The target is a DUF4404 family protein from Spirosoma, possibly a single domain of it.

Target sequence: MNPDDQTLEEHKQQMLVFRQTMKEQHGEEFDTLLNSYKETLQTILDQMPGMAAVELADQMVDQLDADTTLDEDERELWKGLIVIAALEMDKLIDLL

Starting nanobody, numbered sequentially along the chain: EVQLVESGGGLVQAGGSLRLSCVASGITSEFYNMAWYRQPPGNERDWVATIPPHVQVYADSVKGRFTVSRDNAKNTLYLQMNSLEPEDTATYYCWDFDNDIWGQGTLVTVSS

The two are predicted to dock like this:
């Protein structure tokens, strides 16, 4: 049983669909948010030599999961944004 | 144009608390990338904390003692400093990443 190859491809497709959905709903505002988050991650990573963007993103996602003031839609938006930014910065996915 | 004004600095005894404010004026985006830095006397500016929306990241030296927050209705970034130590003595600055603008700073002196 090798679900890992199929699951990894499904996760990549989910992230691409998420990005496209957010682009359709928010337009250029989403791209601006994504770029701003990349800059934020970069300025923090400059202070933490040797840390990958996805490691920082995991810590930030943990904070979003703990935040009881966010509804589920908001939480998924911010988590998705952070994860996409980190994956692009670490060159783990290519986006259009 | 964006301008930043820090306030709330002063003299405080070790173990005490102080709350700094950074008020932003001008046109800002909904995505508000701000940070706190500090410059100890005779030294370079050191990173303290970064506050993107809904998330806060801190330098190791201040974790557990300092808390950043924002009030978007007032365009204000806060730094709550607890359990202050003499090593926290510095001029504290807020920085707007998106516009590359610094405030003038507010001096915090922690006496032993």
């Amino acid at each position: 049983m090798n679900p890992d190859d199929q699951t990894l491809e499904e996760h990549k497709q989910q992230m691409l669909v998420f990005r496209q959905t957010m682009k359709e709903q928010h337009g250029e505002e989403f791209d601006t948010l994504l770029n701003s988050y990349k800059e934020t991650l970069q300025t923090i990573l400059d202070q933490m030599p040797g840390m990958a963007a996805v490691e920082l993103a995991d810590q930030m996602v943990d904070q979003l999961d703990a935040d009881t003031t966010l509804d589920e839609d908001e939480r998924e938006l911010w988590k998705g944004l952070i994860v996409i930014a980190a994956l692009e910065m670490d060159k783990l996915i290519d986006l259009l | 144009e964006v301008q930043l004004v820090e306030s709330g600095g002063g003299l405080v005894q070790a173990g005490g608390s102080l709350r700094l404010s950074c008020v932003a004026s001008g046109i800002t985006s909904e995505f508000y990338n701000m940070a706190w830095y500090r410059q100890p006397p005779g030294n370079e500016r050191d990173w303290v904390a970064t506050i993107p929306p809904h998330v806060q990241v801190y330098a190791d030296s201040v974790k557990g003692r300092f808390t950043v927050s924002r009030d978007n209705a007032k365009n204000t970034l806060y730094l709550q400093m607890n359990s202050l130590e003499p090593e926290d003595t510095a001029t504290y600055y807020c920085w707007d990443f998106d516009n590359d603008i610094w405030g003038q700073g507010t001096l915090v002196t922690v006496s032993s």

All structures and binding changes described here are a computational model's predictions, not experimental observations.

## Candidate 1: position 54

His54→Gln, in the binder's CDR2, reduced predicted binding, and the starting design remained the parent. The histidine had rested against the target's Leu64, Leu70 and Trp78 and hydrogen-bonded to that tryptophan. The mutant could not be placed reliably. Glutamine can also form hydrogen bonds, so the missing feature may have been a flat ring to lie against these hydrophobic side chains.

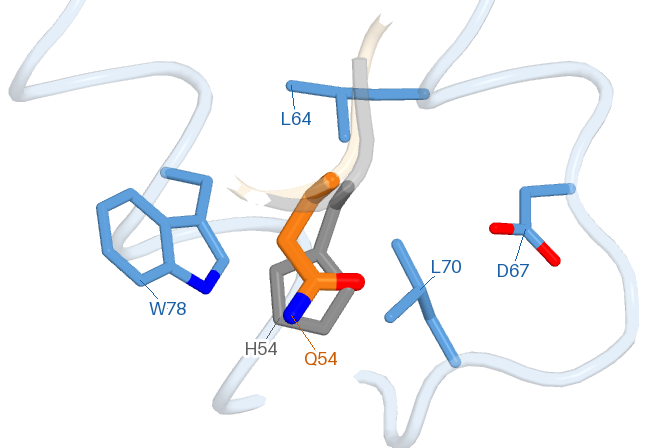
His54→Gln near the target's Leu64, Asp67, Leu70 and Trp78, with the old side chain in gray, the new one in orange and target residues in blue. Only one of the repeated predictions is pictured each time, with dashes for its possible hydrogen bonds; the text follows the consensus of the predictions, so the two can differ.

## Candidate 2: positions 52 and 54

With Pro52→Tyr and His54→Val together in CDR2, computed binding went down sharply, and both were discarded. Pro52 had sat against the target's Tyr37, Thr40 and Met60. No dependable model of the new complex emerged. Tyrosine may have crowded that site, while valine gave up the histidine's ring and hydrogen bond, but the two effects could not be separated.

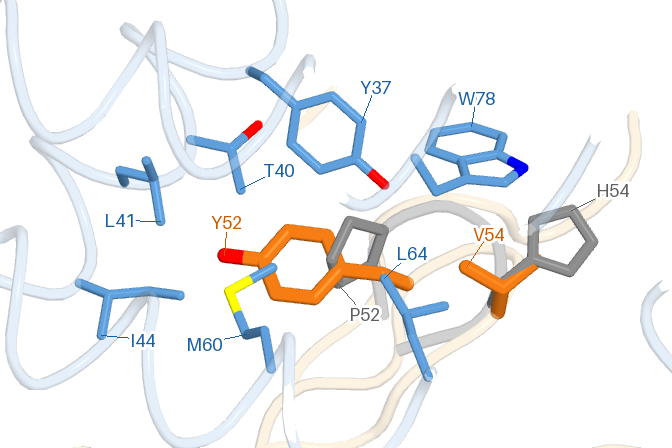
Pro52→Tyr and His54→Val among the target's Tyr37, Thr40, Met60, Leu64 and Trp78.

## Candidate 3: position 53

Pro53→Ala came out behind in the prediction and was dropped. This CDR2 proline had touched the rings of the target's Tyr37 and Trp78, and without it the binder's position was uncertain. Proline stacks well on aromatic rings and stiffens a loop, so alanine may have sacrificed both contact and shape.

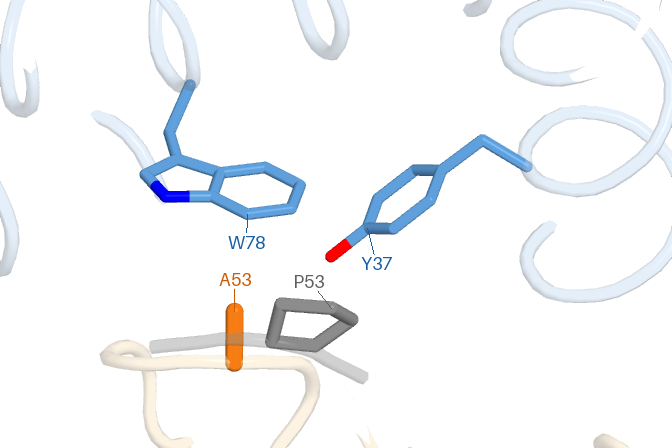
Pro53→Ala beside the target's Tyr37 and Trp78.

## Candidate 4: positions 31 and 58

Phe31→Leu in CDR1, paired with Tyr58→Gln in CDR2, left predicted binding essentially unchanged, and the parent stood. The phenylalanine had reached the target's Leu33 and Trp78, whereas leucine held no lasting contact. Residue 58 only grazed the target's Met48 in either form. Both binder positions appeared to be peripheral.

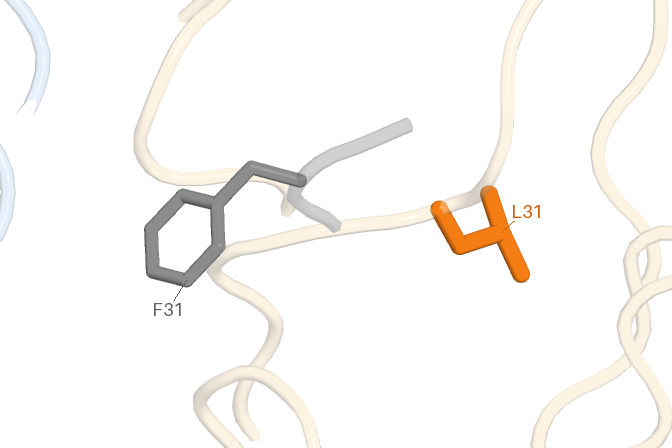
Phe31→Leu, with the old binder overlaid on the new pose and no target residue near enough to draw.

## Candidate 5: position 53

The Pro53→Phe mutant was predicted to bind much worse and was rejected. The model found no convincing arrangement to replace the proline's contacts with the target's Tyr37 and Trp78. Since both a smaller and a larger side chain had done poorly, proline's compact ring and constrained backbone probably mattered more than hydrophobicity alone.

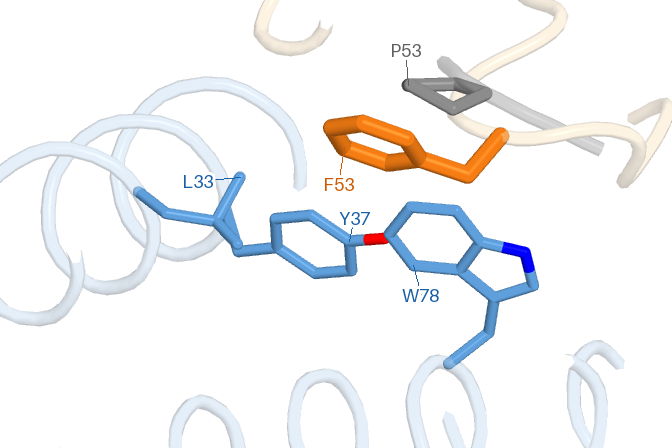
Pro53→Phe near the target's Leu33, Tyr37 and Trp78.

## Candidate 6: position 30

Reversing a CDR1 charge with Glu30→Lys left the candidate about level in the prediction, so it was not adopted. The glutamate had no persistent partner, while the lysine formed a salt bridge with the target's Glu29. An ion pair at the edge of an interface competes with water, which may be why it added so little.

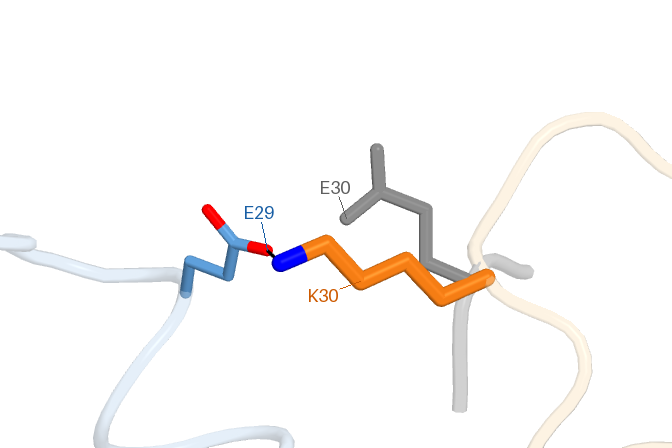
Glu30→Lys and the target's Glu29.

## Candidate 7: position 33

Asn33→Arg, in CDR1, was inferior by the score and was set aside. Asparagine had hydrogen-bonded to the target's Thr40, and the arginine version had no trustworthy docking position. A long, charged side chain was probably hard to accommodate so close to the target helix.

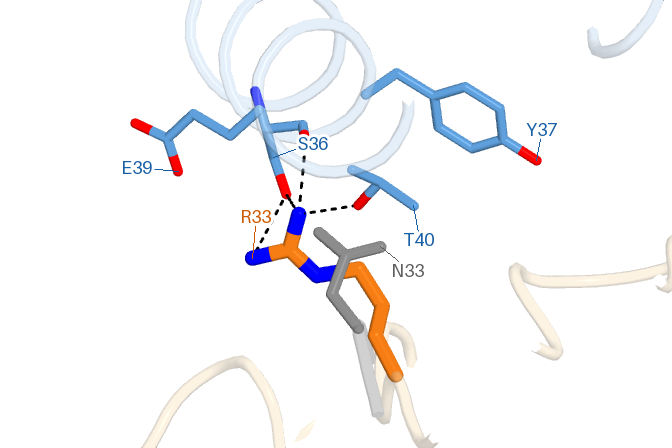
Asn33→Arg facing the target's Ser36, Tyr37, Glu39 and Thr40.

## Candidate 8: positions 29 and 33

Two CDR1 mutations, Ser29→Ile and Asn33→His, improved predicted binding and became part of the parent. Histidine kept the hydrogen bond to the target's Thr40 and added packing against Ser36, Tyr37 and Thr40, although the binder's Pro53 lost touch with Tyr37. Residue 29 had no stable target contact before or after. A ring that both packs and hydrogen-bonds made His33 the likelier contributor, but neither mutation was tested alone.

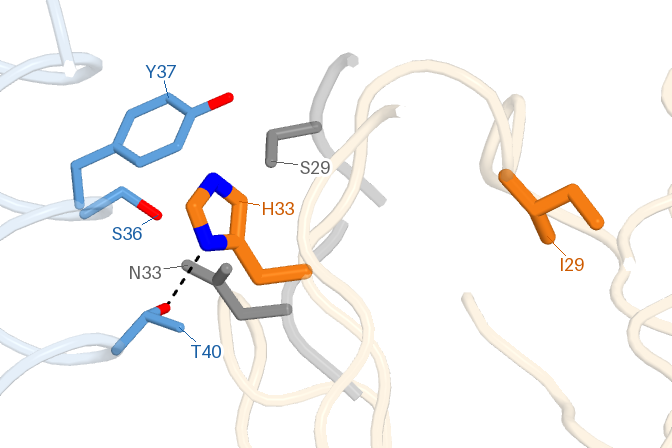
Ser29→Ile and Asn33→His, with the target's Ser36, Tyr37 and Thr40.

## Candidate 9: position 97

Computed binding went up with Phe97→Gln in CDR3, and the mutation was carried forward. Phenylalanine had lain across the target's Glu39, Thr40 and Thr43. Glutamine still touched Glu39 and made hydrogen bonds to Thr40 and the backbone of Ser36. This stretch of helix is polar, and an amide seemingly suited it better than a hydrocarbon ring. The gain came despite the binder's Val57 losing contact with the target's Leu56.

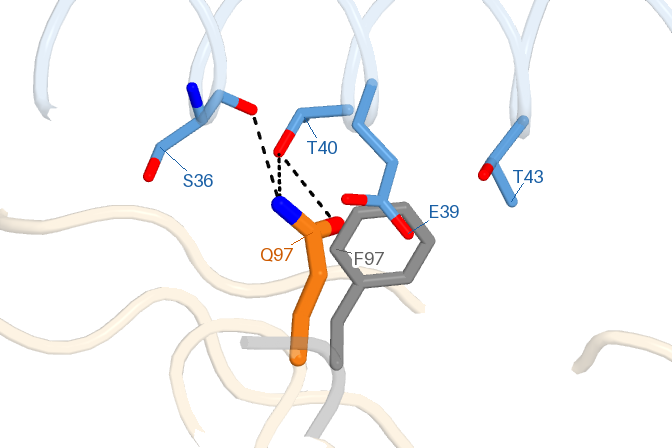
Phe97→Gln against the target's Ser36, Glu39, Thr40 and Thr43.

## Candidate 10: position 53

Pro53→Ala, tried in the updated parent, fell far behind in the prediction and was not kept. By then the proline touched only the target's Trp78, yet replacing it again left the complex poorly defined. That supported the idea that Pro53 also held CDR2 in shape.

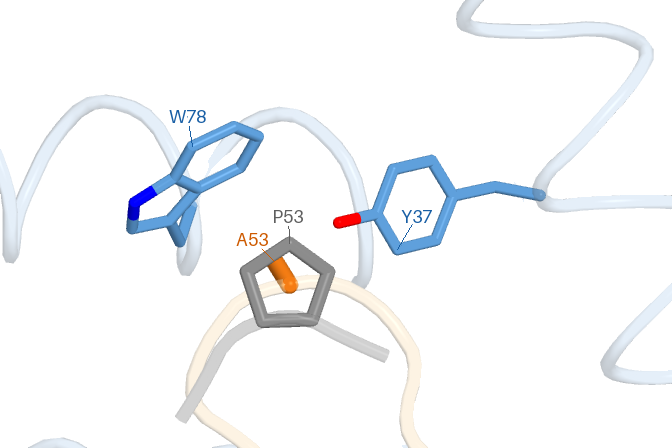
Pro53→Ala next to the target's Tyr37 and Trp78.

## Candidate 11: positions 33 and 55

The combination of His33→Gln in CDR1 and Val55→Gly in CDR2 was predicted to bind worse, leaving the parent in place. Glutamine preserved the contacts with the target's Ser36 and Tyr37 and the bond to Thr40. Glycine gave up valine's packing on the target's Met60 and Leu64 and merely brushed Gln63.

Neighbors shifted too. The binder's Pro52 traded Thr40 for Tyr37 and Met60, and Pro53 regained Tyr37. Hydrogen bonds from the binder's His54 to Asp67 and from Gln97 to the Ser36 backbone disappeared. Removing the valine was the more plausible cause of the decline, though it was not isolated.

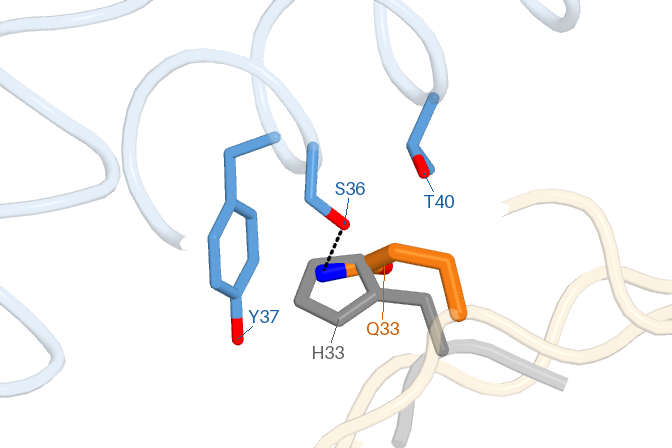
His33→Gln with the target's Ser36, Tyr37 and Thr40.

## Candidate 12: position 55

Val55→Tyr greatly reduced predicted binding and was abandoned. Valine had fitted against the target's Met60 and Leu64, while the tyrosine mutant gave no credible bound structure. The space beside that helix probably could not take a large ring.

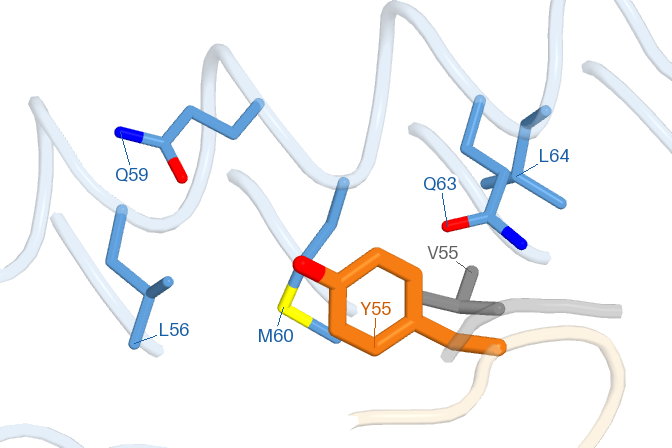
Val55→Tyr by the target's Leu56, Gln59, Met60, Gln63 and Leu64.

## Candidate 13: position 32

Tyr32→Ala, in CDR1, was superior by the score and joined the parent. Neither side chain engaged the target consistently. The only new feature was that the binder's Asp98 moved near the target's Glu39, a normally unfavorable pairing of like charges. The contacts did not explain this result.

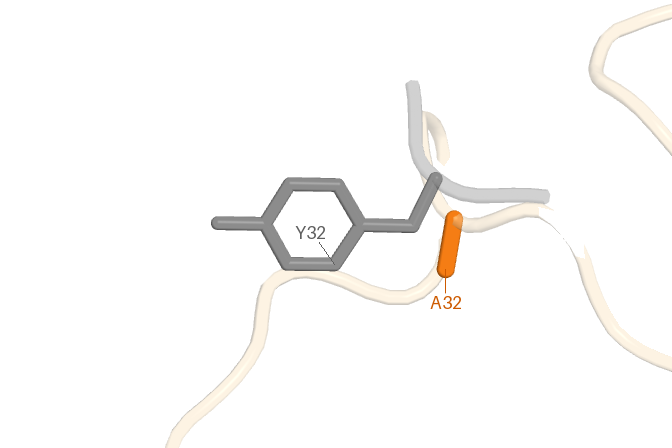
Tyr32→Ala, with no target residue close enough to show.

## Candidate 14: position 55

Predicted binding stayed about the same with Val55→Thr, and valine was retained. Threonine maintained the packing on the target's Met60 and Leu64 and also touched Gln63, to which the binder's Gln56 gained a hydrogen bond. The two side chains have nearly the same branched shape, suggesting that fit counted for more here than strict hydrophobicity.

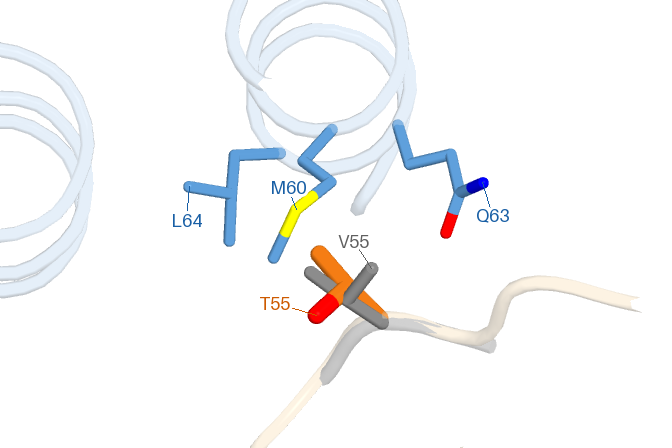
Val55→Thr against the target's Met60, Gln63 and Leu64.

## Candidate 15: position 31

Phe31→Tyr made no appreciable difference to computed binding and was not taken up. In this parent the phenylalanine had no regular contact with the target, and the added hydroxyl found none either.

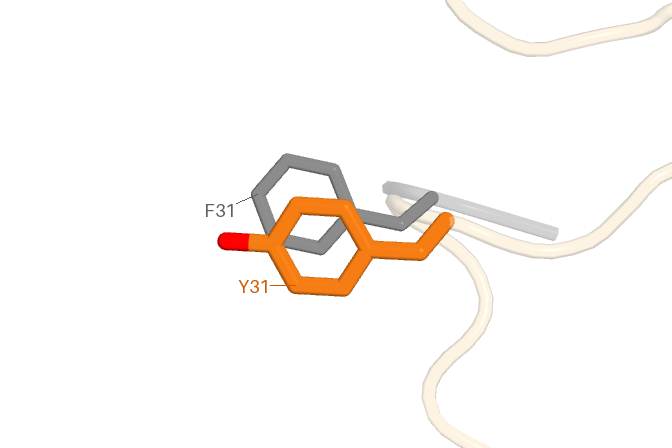
Phe31→Tyr, with no target residue within drawing distance.

## Candidate 16: position 52

Pro52→Ile came out ahead in the prediction and gave a new parent. The proline was by then touching only the target's Thr40. Isoleucine reached both Thr40 and Tyr37, and the binder's His54 regained its packing on the target's Leu64. A medium-sized aliphatic side chain likely filled this space more completely without crowding it.

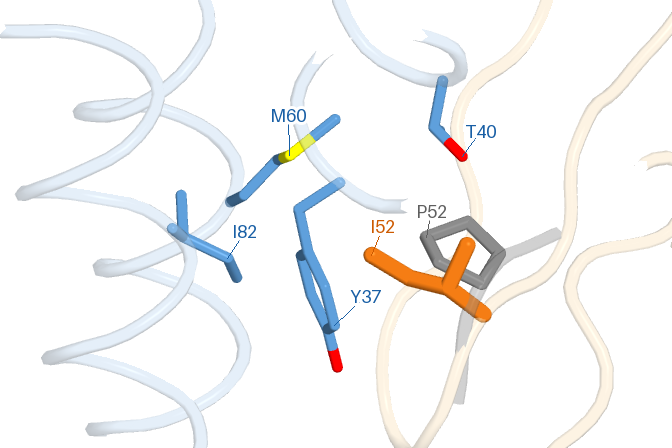
Pro52→Ile among the target's Tyr37, Thr40, Met60 and Ile82.

## Candidate 17: positions 52 and 55

When Ile52→Trp and Val55→Ile were combined, computed binding went down steeply, and neither was kept. The parent's residue 52 had contacted the target's Tyr37 and Thr40, and residue 55 had contacted Met60 and Leu64. With both enlarged, the model could not settle on a complex. Tryptophan was the bigger change and echoed the earlier tyrosine at 52, but each of those aromatics came with a second mutation.

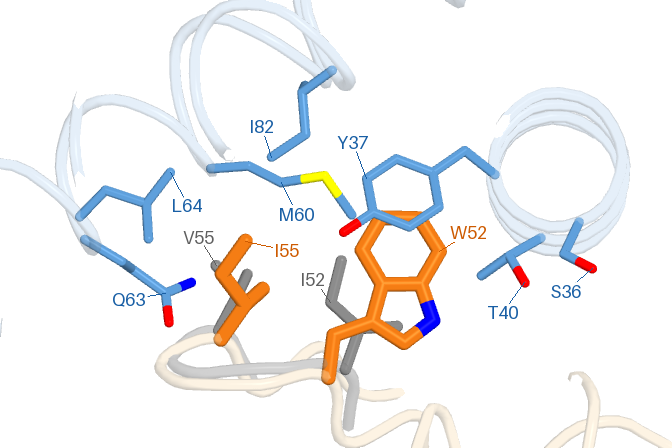
Ile52→Trp and Val55→Ile near the target's Tyr37, Thr40, Met60, Gln63, Leu64 and Ile82.

## Candidate 18: position 56

Gln56→Lys, in CDR2, was roughly equal to the parent by the score and was left out. Both residues made a backbone hydrogen bond with the target's Gln63, which probably explained why the side chain mattered little.

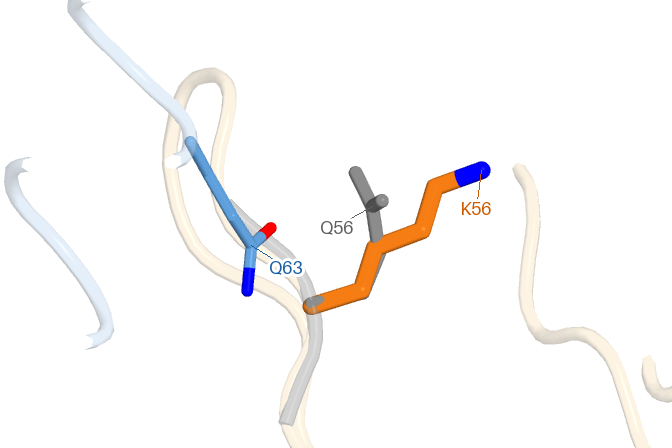
Gln56→Lys beside the target's Gln63.

## Candidate 19: positions 31 and 98

Phe31→Tyr in CDR1 with Asp98→Glu in CDR3 left predicted binding virtually unchanged, so the parent was retained. Either ring at 31 leaned on the target's Trp78. Aspartate had hydrogen-bonded to the target's Ser36 while sitting near the like-charged Glu39, and glutamate did neither. The binder's His54 also lost contact with the target's Leu64. Relief of the repulsion may have offset those losses.

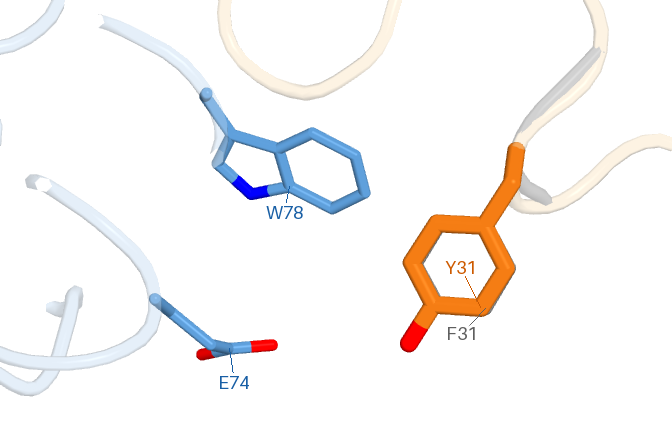
Phe31→Tyr near the target's Glu74 and Trp78.

## The resulting design

The best design was candidate 16, carrying Ser29→Ile, Tyr32→Ala, Asn33→His, Pro52→Ile and Phe97→Gln. It was predicted to bind far better than the starting nanobody, and its interface was modelled with confidence.

Final sequence: EVQLVESGGGLVQAGGSLRLSCVASGITIEFAHMAWYRQPPGNERDWVATIIPHVQVYADSVKGRFTVSRDNAKNTLYLQMNSLEPEDTATYYCWDQDNDIWGQGTLVTVSS

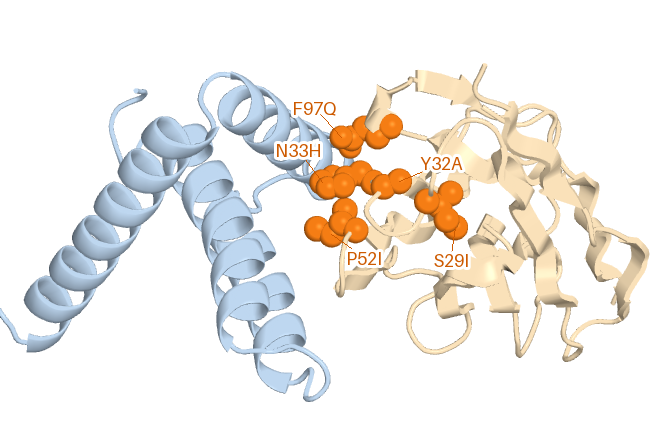
The whole final complex, with the target in pale blue, the binder in pale orange and the side chains that differ from the start as orange spheres.

## What the predictions favor

The predictions favored a closely fitted CDR2 on the target's largely hydrophobic helical surface. The binder's Ile52 supplied aliphatic bulk against Tyr37 and Thr40, and Pro53 set a rigid ring against Trp78. His54 packed on Leu64, Leu70 and Trp78 while hydrogen-bonding to Asp67. Position 55 suited a small branched residue, valine or threonine, against Met60 and Leu64. The binder's Trp47, Thr50 and Val57 all covered the target's Ile44, but were never varied.

Around the target's Ser36, Glu39 and Thr40, the model preferred neutral hydrogen-bonding side chains on the binder: glutamine at 97 and, less certainly, histidine at 33. Alanine was favored over tyrosine at binder position 32 for no evident reason, while the changes tried at 30, 31, 56, 58 and 98 had little computed effect.

The predictions argued against replacing the binder's Pro53 or His54, and against arginine at 33 or tyrosine at 55. On evidence from paired mutations only, they also disfavored glycine at 55 and large aromatic residues at 52.